Designing a minibinder against a DUF2507 domain-containing protein

The surface covered by the binder was a mostly helical face of a DUF2507 domain-containing protein from Bacillaceae, where leucines and a tryptophan lay among charged side chains. The binder was a helical miniprotein of 89 residues. All structures and outcomes described here were computed, and none was measured in an assay.

Target sequence: MSDLTSLEEKTQVESDPLTVPAYGYELIREILIPELLGRDTPDLLYWAGKRIARLFPLNAVEEAYAFFQKVGWGNLEVVKQTKNEIIYQLSSELIEKRLKEKGKCTFQLEAGYLAQQYEQTKKVIAEAFEDPKRKEKKVTITVRWDSKDPIEE

Starting binder sequence: GLEEAIRELEEIIRRRGLGPLIDVVEVMTGFMRLPSEEVAEEFVRELIEIYESDPTSDADYFYERSKEVLQRRLREAFAEDERRRRRRR

Here is the predicted structure of the unmutated complex.
């Protein structure tokens, strides 16, 4: 067997991370998923985001930045933080493109994910709210919780 | 279990010449795993019943029927999770 073939496979795996065309990613995210889920897509995606957070729990909510980069959800920045609320801005080239287009898009997947990560790391009930800012071409995501509403495990 | 149900459904799909549906059903089943594997198995077994009960309809028909089941069962799982969360108060 050729050592060249084995070396090429090793080099491809070790030196080149797996990527996909952004258009293919967007086809699944913005066309296929809404087609399958129907008119309740935003609500179902919020719930699905919570399930993803349970499958991939964080040790601290600050780890969400790396997760968002890894899964292509964008750059997550803190705008403001208080005792029971944190406000993020989310941005990326894909988000700008989605917000520039006329169709509906939703960021409830990301919101549900963040809400659940706060619930499981802080042991509280949390909710998240997304607010696309088309002029700024970014999305604001607000996570709120009440430390007096603990989650029983 | 779920793996067995998936294999059974895919075999039915292949026998019926509905091959393009295999990838779609795999994506749908992936969504149904989010509640639990038990819920995903129930989803797949409902599809098996639907596909077996109608030996003649085409892929478009089964795609729409599978979508209807997916959407109903996801809504049910979402509603149950919200009821459980509210009861934990």
């Amino acid at each position: 067997m050729s050592d060249l073939t084995s070396l090429e496979e090793k080099t491809q795996v070790e030196s080149d991370p797996l990527t996909v065309p952004a258009y293919g990613y967007e086809l699944i995210r913005e066309i296929l998923i809404p087609e399958l889920l129907g008119r309740d897509t935003p609500d179902l995606l919020y719930w699905a985001g919570k399930r993803i957070a349970r499958l991939f729990p964080l040790n601290a909510v600050e780890e969400a930045y790396a997760f968002f980069q890894k899964v292509g959800w964008g750059n997550l920045e803190v705008v403001k933080q208080t005792k029971n609320e944190i406000i993020y801005q989310l941005s990326s080239e894909l988000i700008e493109k989605r917000l520039k287009e006329k169709g509906k898009c939703t960021f409830q997947l990301e919101a549900g994910y963040l809400a659940q990560q706060y619930e499981q790391t802080k042991k509280v009930i949390a909710e998240a709210f997304e607010d696309p800012k088309r002029k700024e071409k970014k999305v604001t995501i607000t996570v709120r919780w009440d430390s007096k509403d603990p989650i029983e495990e | 279990g779920l793996e067995e149900a998936i294999r059974e459904l895919e075999e039915i799909i292949r026998r019926r010449g509905l091959g393009p549906l295999i990838d779609v059903v795999e994506v749908m089943t992936g969504f149904m795993r989010l509640p639990s594997e038990e819920v995903a198995e129930e989803f797949v077994r409902e599809l098996i019943e639907i596909y077996e009960s109608d030996p003649t309809s085409d892929a478009d028909y089964f795609y729409e029927r599978s979508k209807e089941v997916l959407q109903r069962r996801l809504r049910e799982a979402f509603a149950e999770d919200e009821r459980r969360r509210r009861r934990r108060r």

Each trial made one edit to the binder and was compared with the parent sequence, meaning the best design up to that point.

Trial 1 made the edit K67Y in the binder's fourth helix. The starting design had no reliable docked position, so K67 had no known partners. With K67Y, the binder likely ranked below the parent sequence, and the edit was dropped. The variant did not dock convincingly either, leaving no contacts to explain the result.

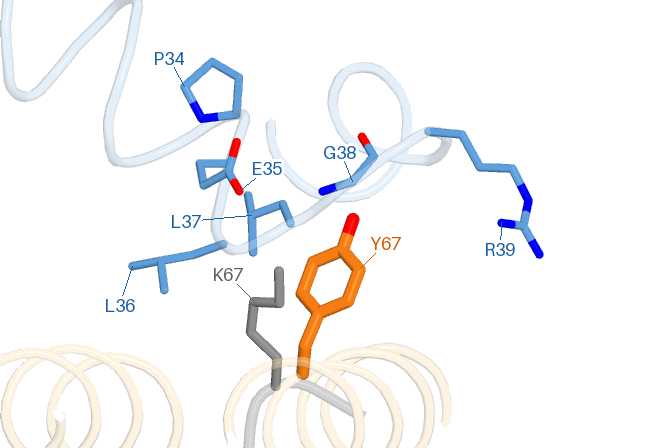
K67Y near target E35, L36 and L37, with the old side chain gray, the new one orange and target residues blue. Here and below, any dashes link polar atoms that lie close in one sampled model; the description keeps to bonds found in a majority of the models.

Trial 2 made R85W near the end of the same helix, where the arginine likewise had no known partners. The edit appeared to improve predicted binding and was kept. The complex now had a well-defined arrangement, with W85 lying against target R54, Q116 and Q120. A broad indole ring can cover the hydrocarbon parts of long polar side chains, which probably anchored the helix.

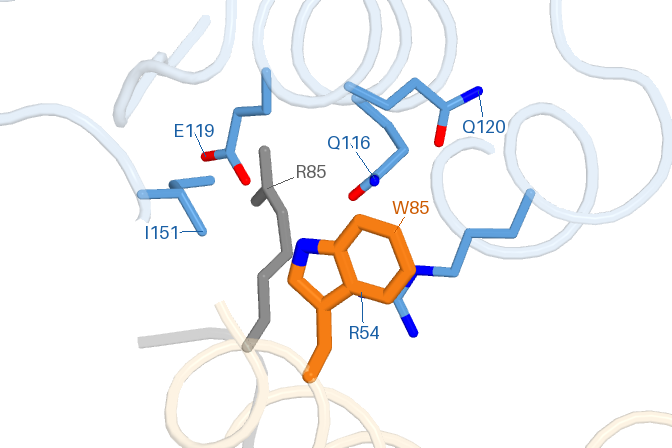
R85W with target R54, Q116, E119 and Q120.

Trial 3 made V24I in the second helix, where valine had no consistent contact with the target. The predicted consequence for complex formation was a gain, and I24 was carried forward. One extra carbon apparently let the side chain reach target L36, outweighing a lost backbone hydrogen bond between binder R89 and target E152.

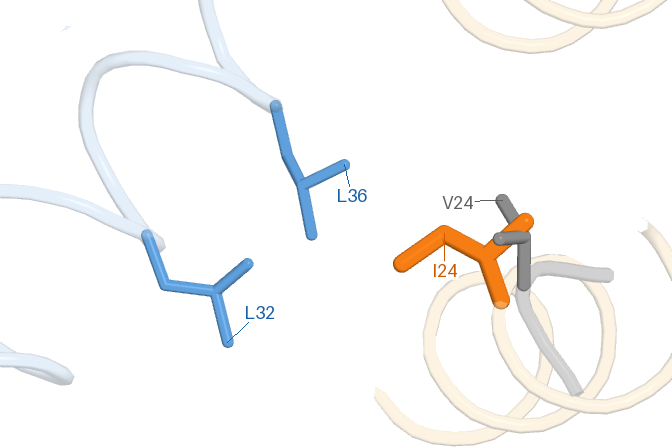
V24I with target L32 and L36.

Trial 4 made A79E in the fourth helix, where alanine only grazed target W47. Predicted affinity was about maintained, and the parent sequence stood. E79 rested on W47 and binder Y63 met target L36, but binder R86 left target I125, so the changes may have cancelled.

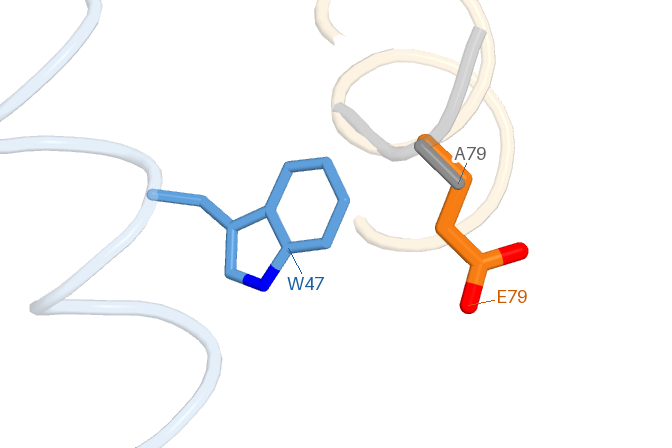
A79E with target W47.

Trial 5 made F78L next door, replacing a ring that lay against target W47 and A48. The modelled variant was seemingly a weaker binder and was discarded. Leucine kept W47 but missed A48. Binder P35 and D81 gained contacts with W47, while binder E82 lost its salt bridge to target R54 and binder W85 left target Q120. The smaller side chain may have let the helix shift.

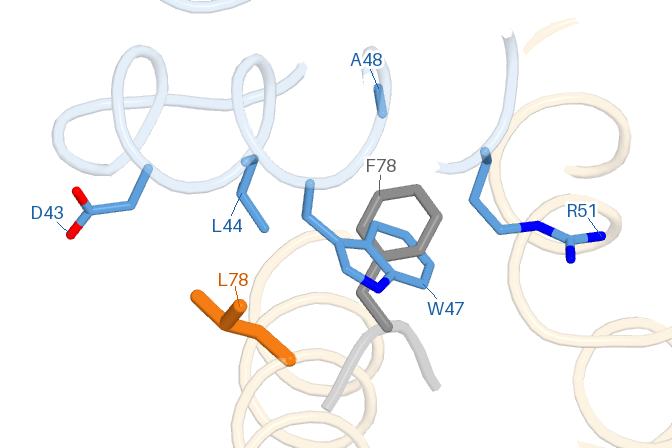
F78L with target W47 and A48.

Trial 6 made Q71W in the fourth helix. The glutamine hydrogen-bonded to the backbone of target L36 and L37 and leaned on L37. The edit was predicted to weaken binding greatly and was rejected. No reliable complex remained, plausibly because a rigid, bulky ring could not reach those backbone groups as a slender polar side chain did.

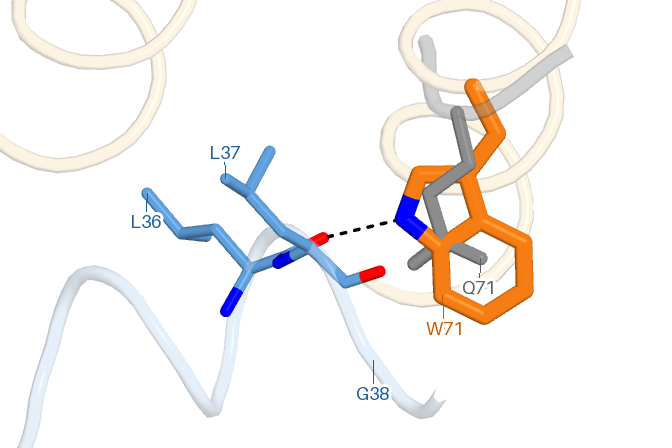
Q71W with target L36, L37 and G38.

Trial 7 made I24F, changing the isoleucine that touched target L36. With I24F, the binder likely ranked below the parent sequence, so isoleucine stayed. The ring lay on target L32 instead, although binder Y63 picked up L36. Taken with the valine result, this suggested that position 24 needed enough length to reach L36 and a shape that fitted against it.

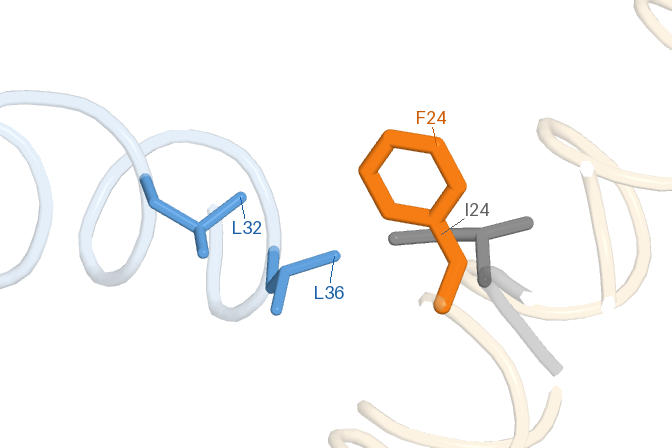
I24F with target L32 and L36.

Trial 8 made E82R in the fourth helix. The glutamate formed salt bridges with target K50 and R54, while sitting close to the like charge of target E119. The edit appeared to impair predicted binding severely and was dropped. The binder no longer docked in a definite way, probably because two attractions had become repulsions.

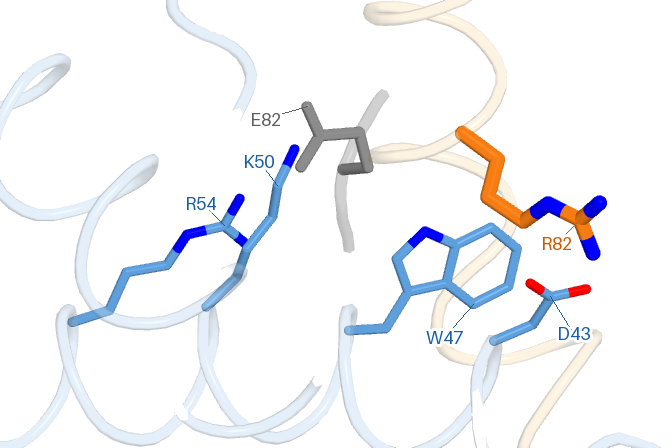
E82R with target K50 and R54.

Trial 9 made K67L. In the docked parent sequence, the lysine formed a salt bridge with target E35 and lay along target L36. The predicted consequence was a large loss, and K67 was retained. The variant had no dependable placement on the target. Leucine could offer a nonpolar surface but, like tyrosine earlier, no positive charge, so the salt bridge probably mattered.

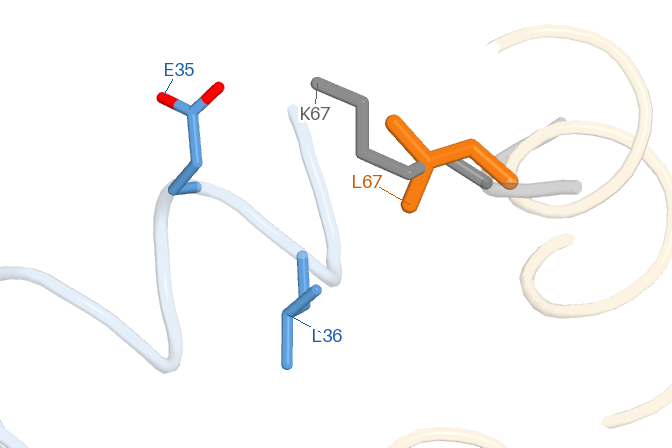
K67L with target E35 and L36.

Trial 10 made F78Y, adding a hydroxyl to the ring that covered target W47 and A48. Predicted affinity was roughly maintained, and the parent sequence was unchanged. Y78 held W47 but not A48, and new contacts from binder P35 and D81 to W47 may have compensated.

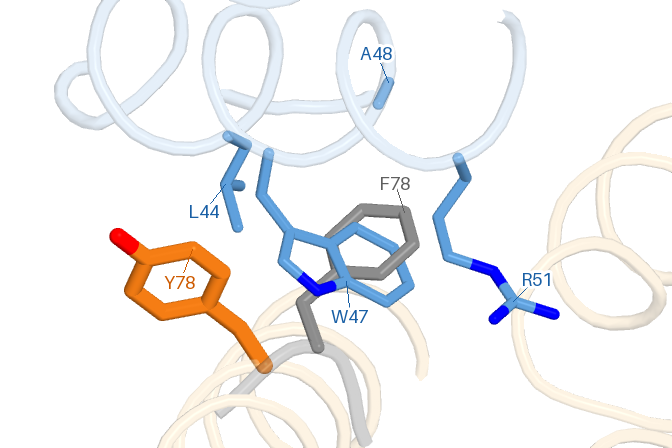
F78Y with target L44, W47, A48 and R51.

Trial 11 made Q71R, replacing the glutamine that hydrogen-bonded to the backbone of target L36 and L37. The modelled variant was seemingly a stronger binder and became the parent sequence. Arginine kept both bonds and the packing on L37, and also reached the backbone of target E35. These residues lay at a helix end, where exposed carbonyl oxygens typically suit a positive group with several hydrogen-bond donors.

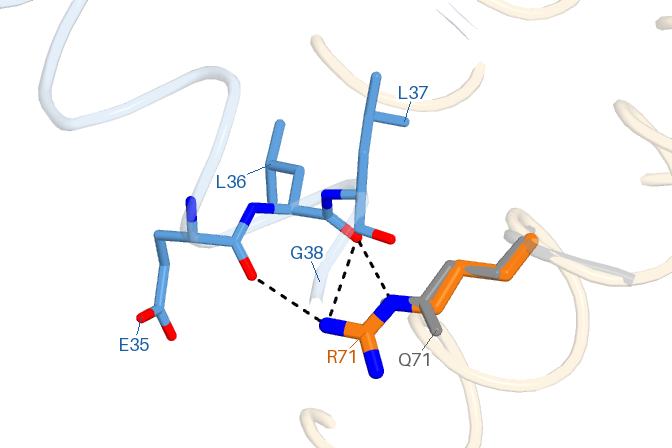
Q71R with target E35, L36, L37 and G38.

Trial 12 made W85Q, replacing the ring that spanned target R54, Q116 and Q120. The edit was predicted to weaken binding and was not kept. Q85 touched only R54, suggesting that a narrow side chain covered too little of this patch.

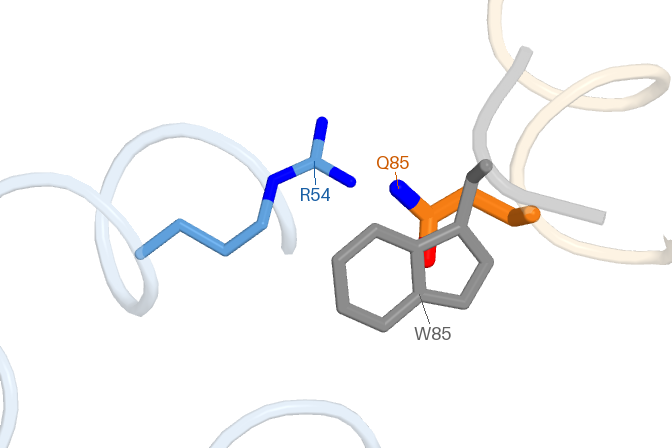
W85Q with target R54.

Trial 13 made F78Y again, now in the parent sequence carrying R71, where F78 still lay on target W47 and A48. This time the binder likely ranked below the parent sequence, and phenylalanine stayed. Y78 kept both contacts, but binder L70 left target L36. The local contacts did not explain the difference from trial 10, though neither trial showed a benefit from the hydroxyl.

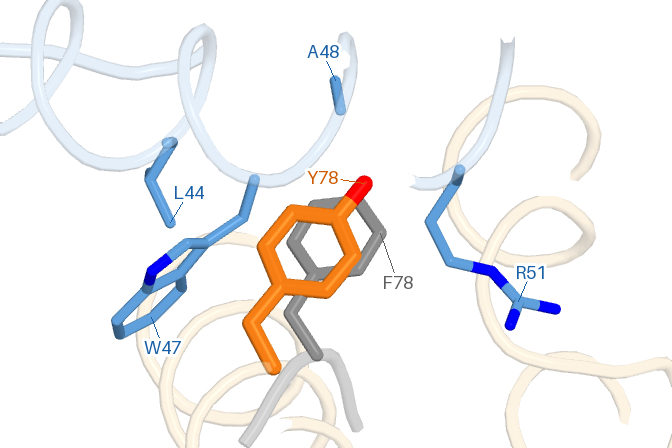
F78Y in the R71 background, with target W47 and A48.

Trial 14 made W85F, putting a smaller aromatic ring where tryptophan touched target R54, Q116 and Q120. The edit appeared to impair predicted binding and was discarded. F85 reached only R54, while binder M28 lost target L36 and binder L34 lost target A48. Aromatic character alone seemed insufficient, and the breadth of tryptophan was probably what counted.

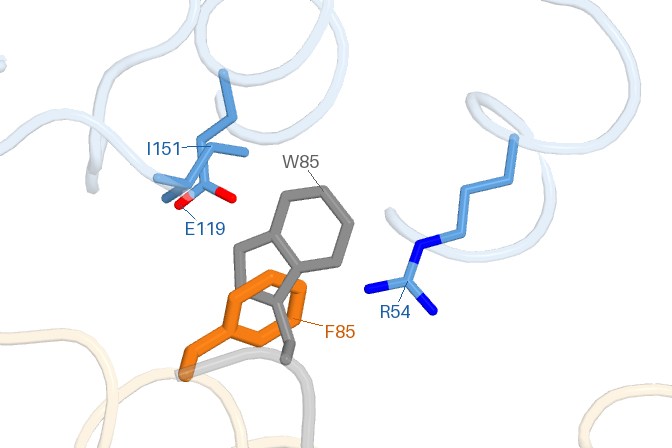
W85F with target R54, E119 and I151.

Trial 15 made F31L in the second helix, where phenylalanine rested on target L37. The predicted consequence was a gain, and the edit was carried forward. L31 met target I33 instead, and binder F78 gained a contact with target R51. The smaller side chain may have let the two proteins settle together more closely.

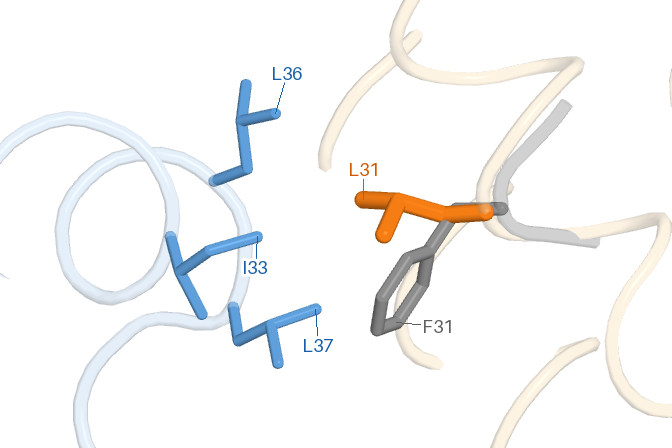
F31L with target I33, L36 and L37.

Trial 16 made D81N in the fourth helix, removing a charge that formed salt bridges with target R51 and R54. Predicted affinity increased, and N81 joined the parent sequence. Asparagine only brushed the two arginines. Binder R86 gained a salt bridge with target E127, and binder F78 left target R51. The contacts did not clearly explain the gain, which cautioned against assuming that every modelled salt bridge helped.

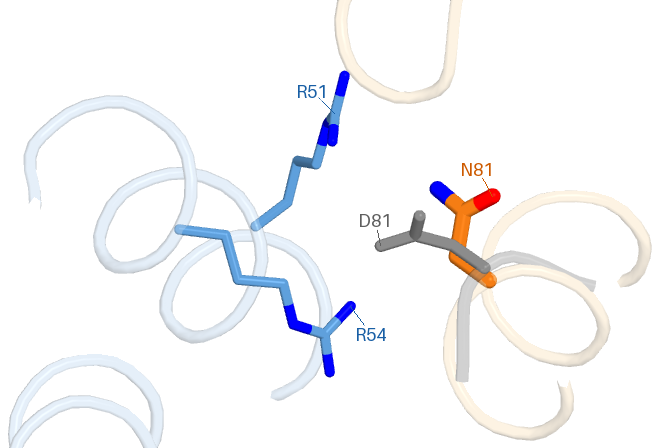
D81N with target R51 and R54.

Trial 17 made L34F at the end of the second helix. The leucine lay against target A48 and R51, and its backbone hydrogen-bonded to R51. The modelled variant was seemingly a much weaker binder and was rejected. F34 kept those interactions and added target I52 and L55, but binder L31 lost target I33 and binder R86 lost target E127. The larger ring may have gained its contacts by pushing the rest of the binder out of place.

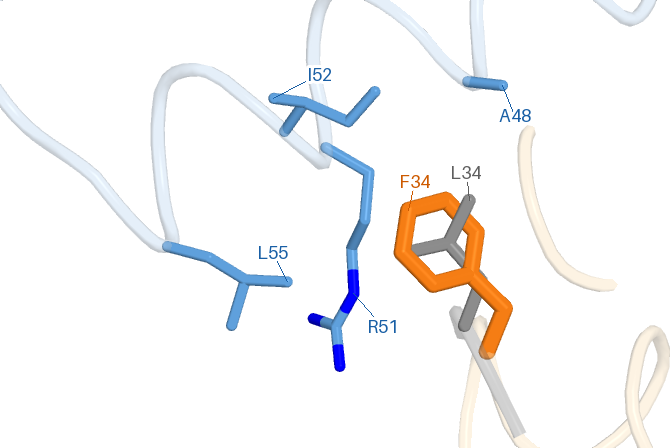
L34F with target A48, R51, I52 and L55.

Trial 18 made A79M, at an alanine that by then sat against target W47. The edit was predicted to leave binding about unchanged and was not adopted. Methionine also touched only W47, so its extra length apparently added nothing useful.

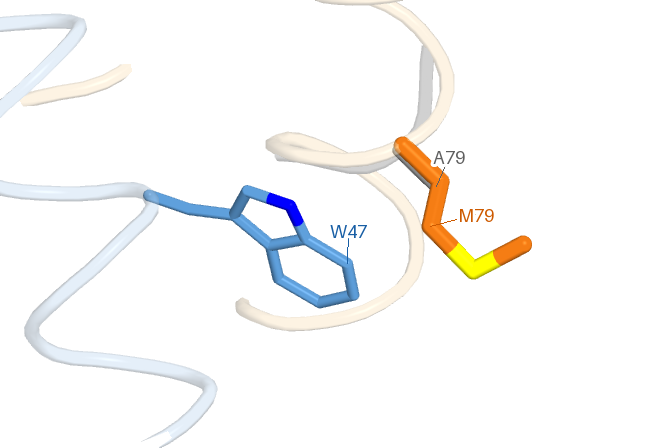
A79M with target W47.

The best design was the one from trial 16, carrying V24I, F31L, Q71R, D81N and R85W. It was predicted to bind far better than the starting design, with a confidently modelled interface.

Final binder sequence: GLEEAIRELEEIIRRRGLGPLIDIVEVMTGLMRLPSEEVAEEFVRELIEIYESDPTSDADYFYERSKEVLRRRLREAFAENERRWRRRR

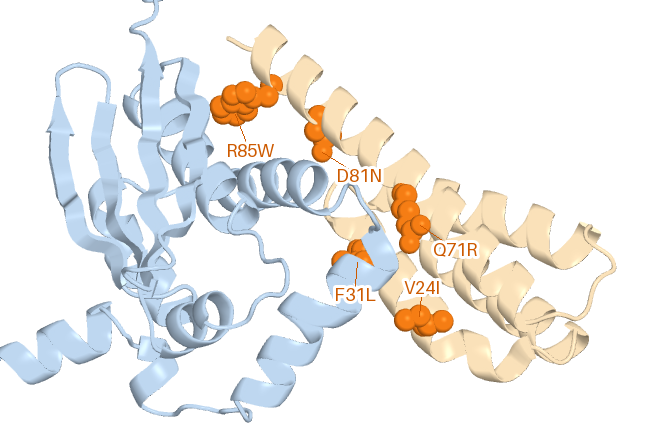
The final complex, with the target pale blue, the binder pale orange and the side chains that differ from the start as orange spheres.

On the target's nonpolar surface, the predictions favored close-fitting, medium-sized side chains from the binder's second helix: I24 against target L36, L31 against I33, and L34 against A48 and R51. Phenylalanine fared worse at all three positions. Binder M28, Y63, L70 and L74 completed this surface but were never varied. In the fourth helix, large rings were favored at two places, with F78 on target W47 and A48, and W85 across target R54, Q116 and Q120. Position 79 tolerated alanine, glutamate or methionine.

Among the polar contacts, the predictions favored a positive K67 beside target E35, an arginine at 71 donating hydrogen bonds to the target backbone from E35 to L37, and a negative E82 between target K50 and R54, with a neutral asparagine at 81. Binder R75, R86 and R89 made further salt bridges that were not tested directly. The changes to avoid, by these predictions, were removing the charge at 67, reversing it at 82, placing a bulky ring at 34 or 71, and shrinking the side chains at 78 or 85.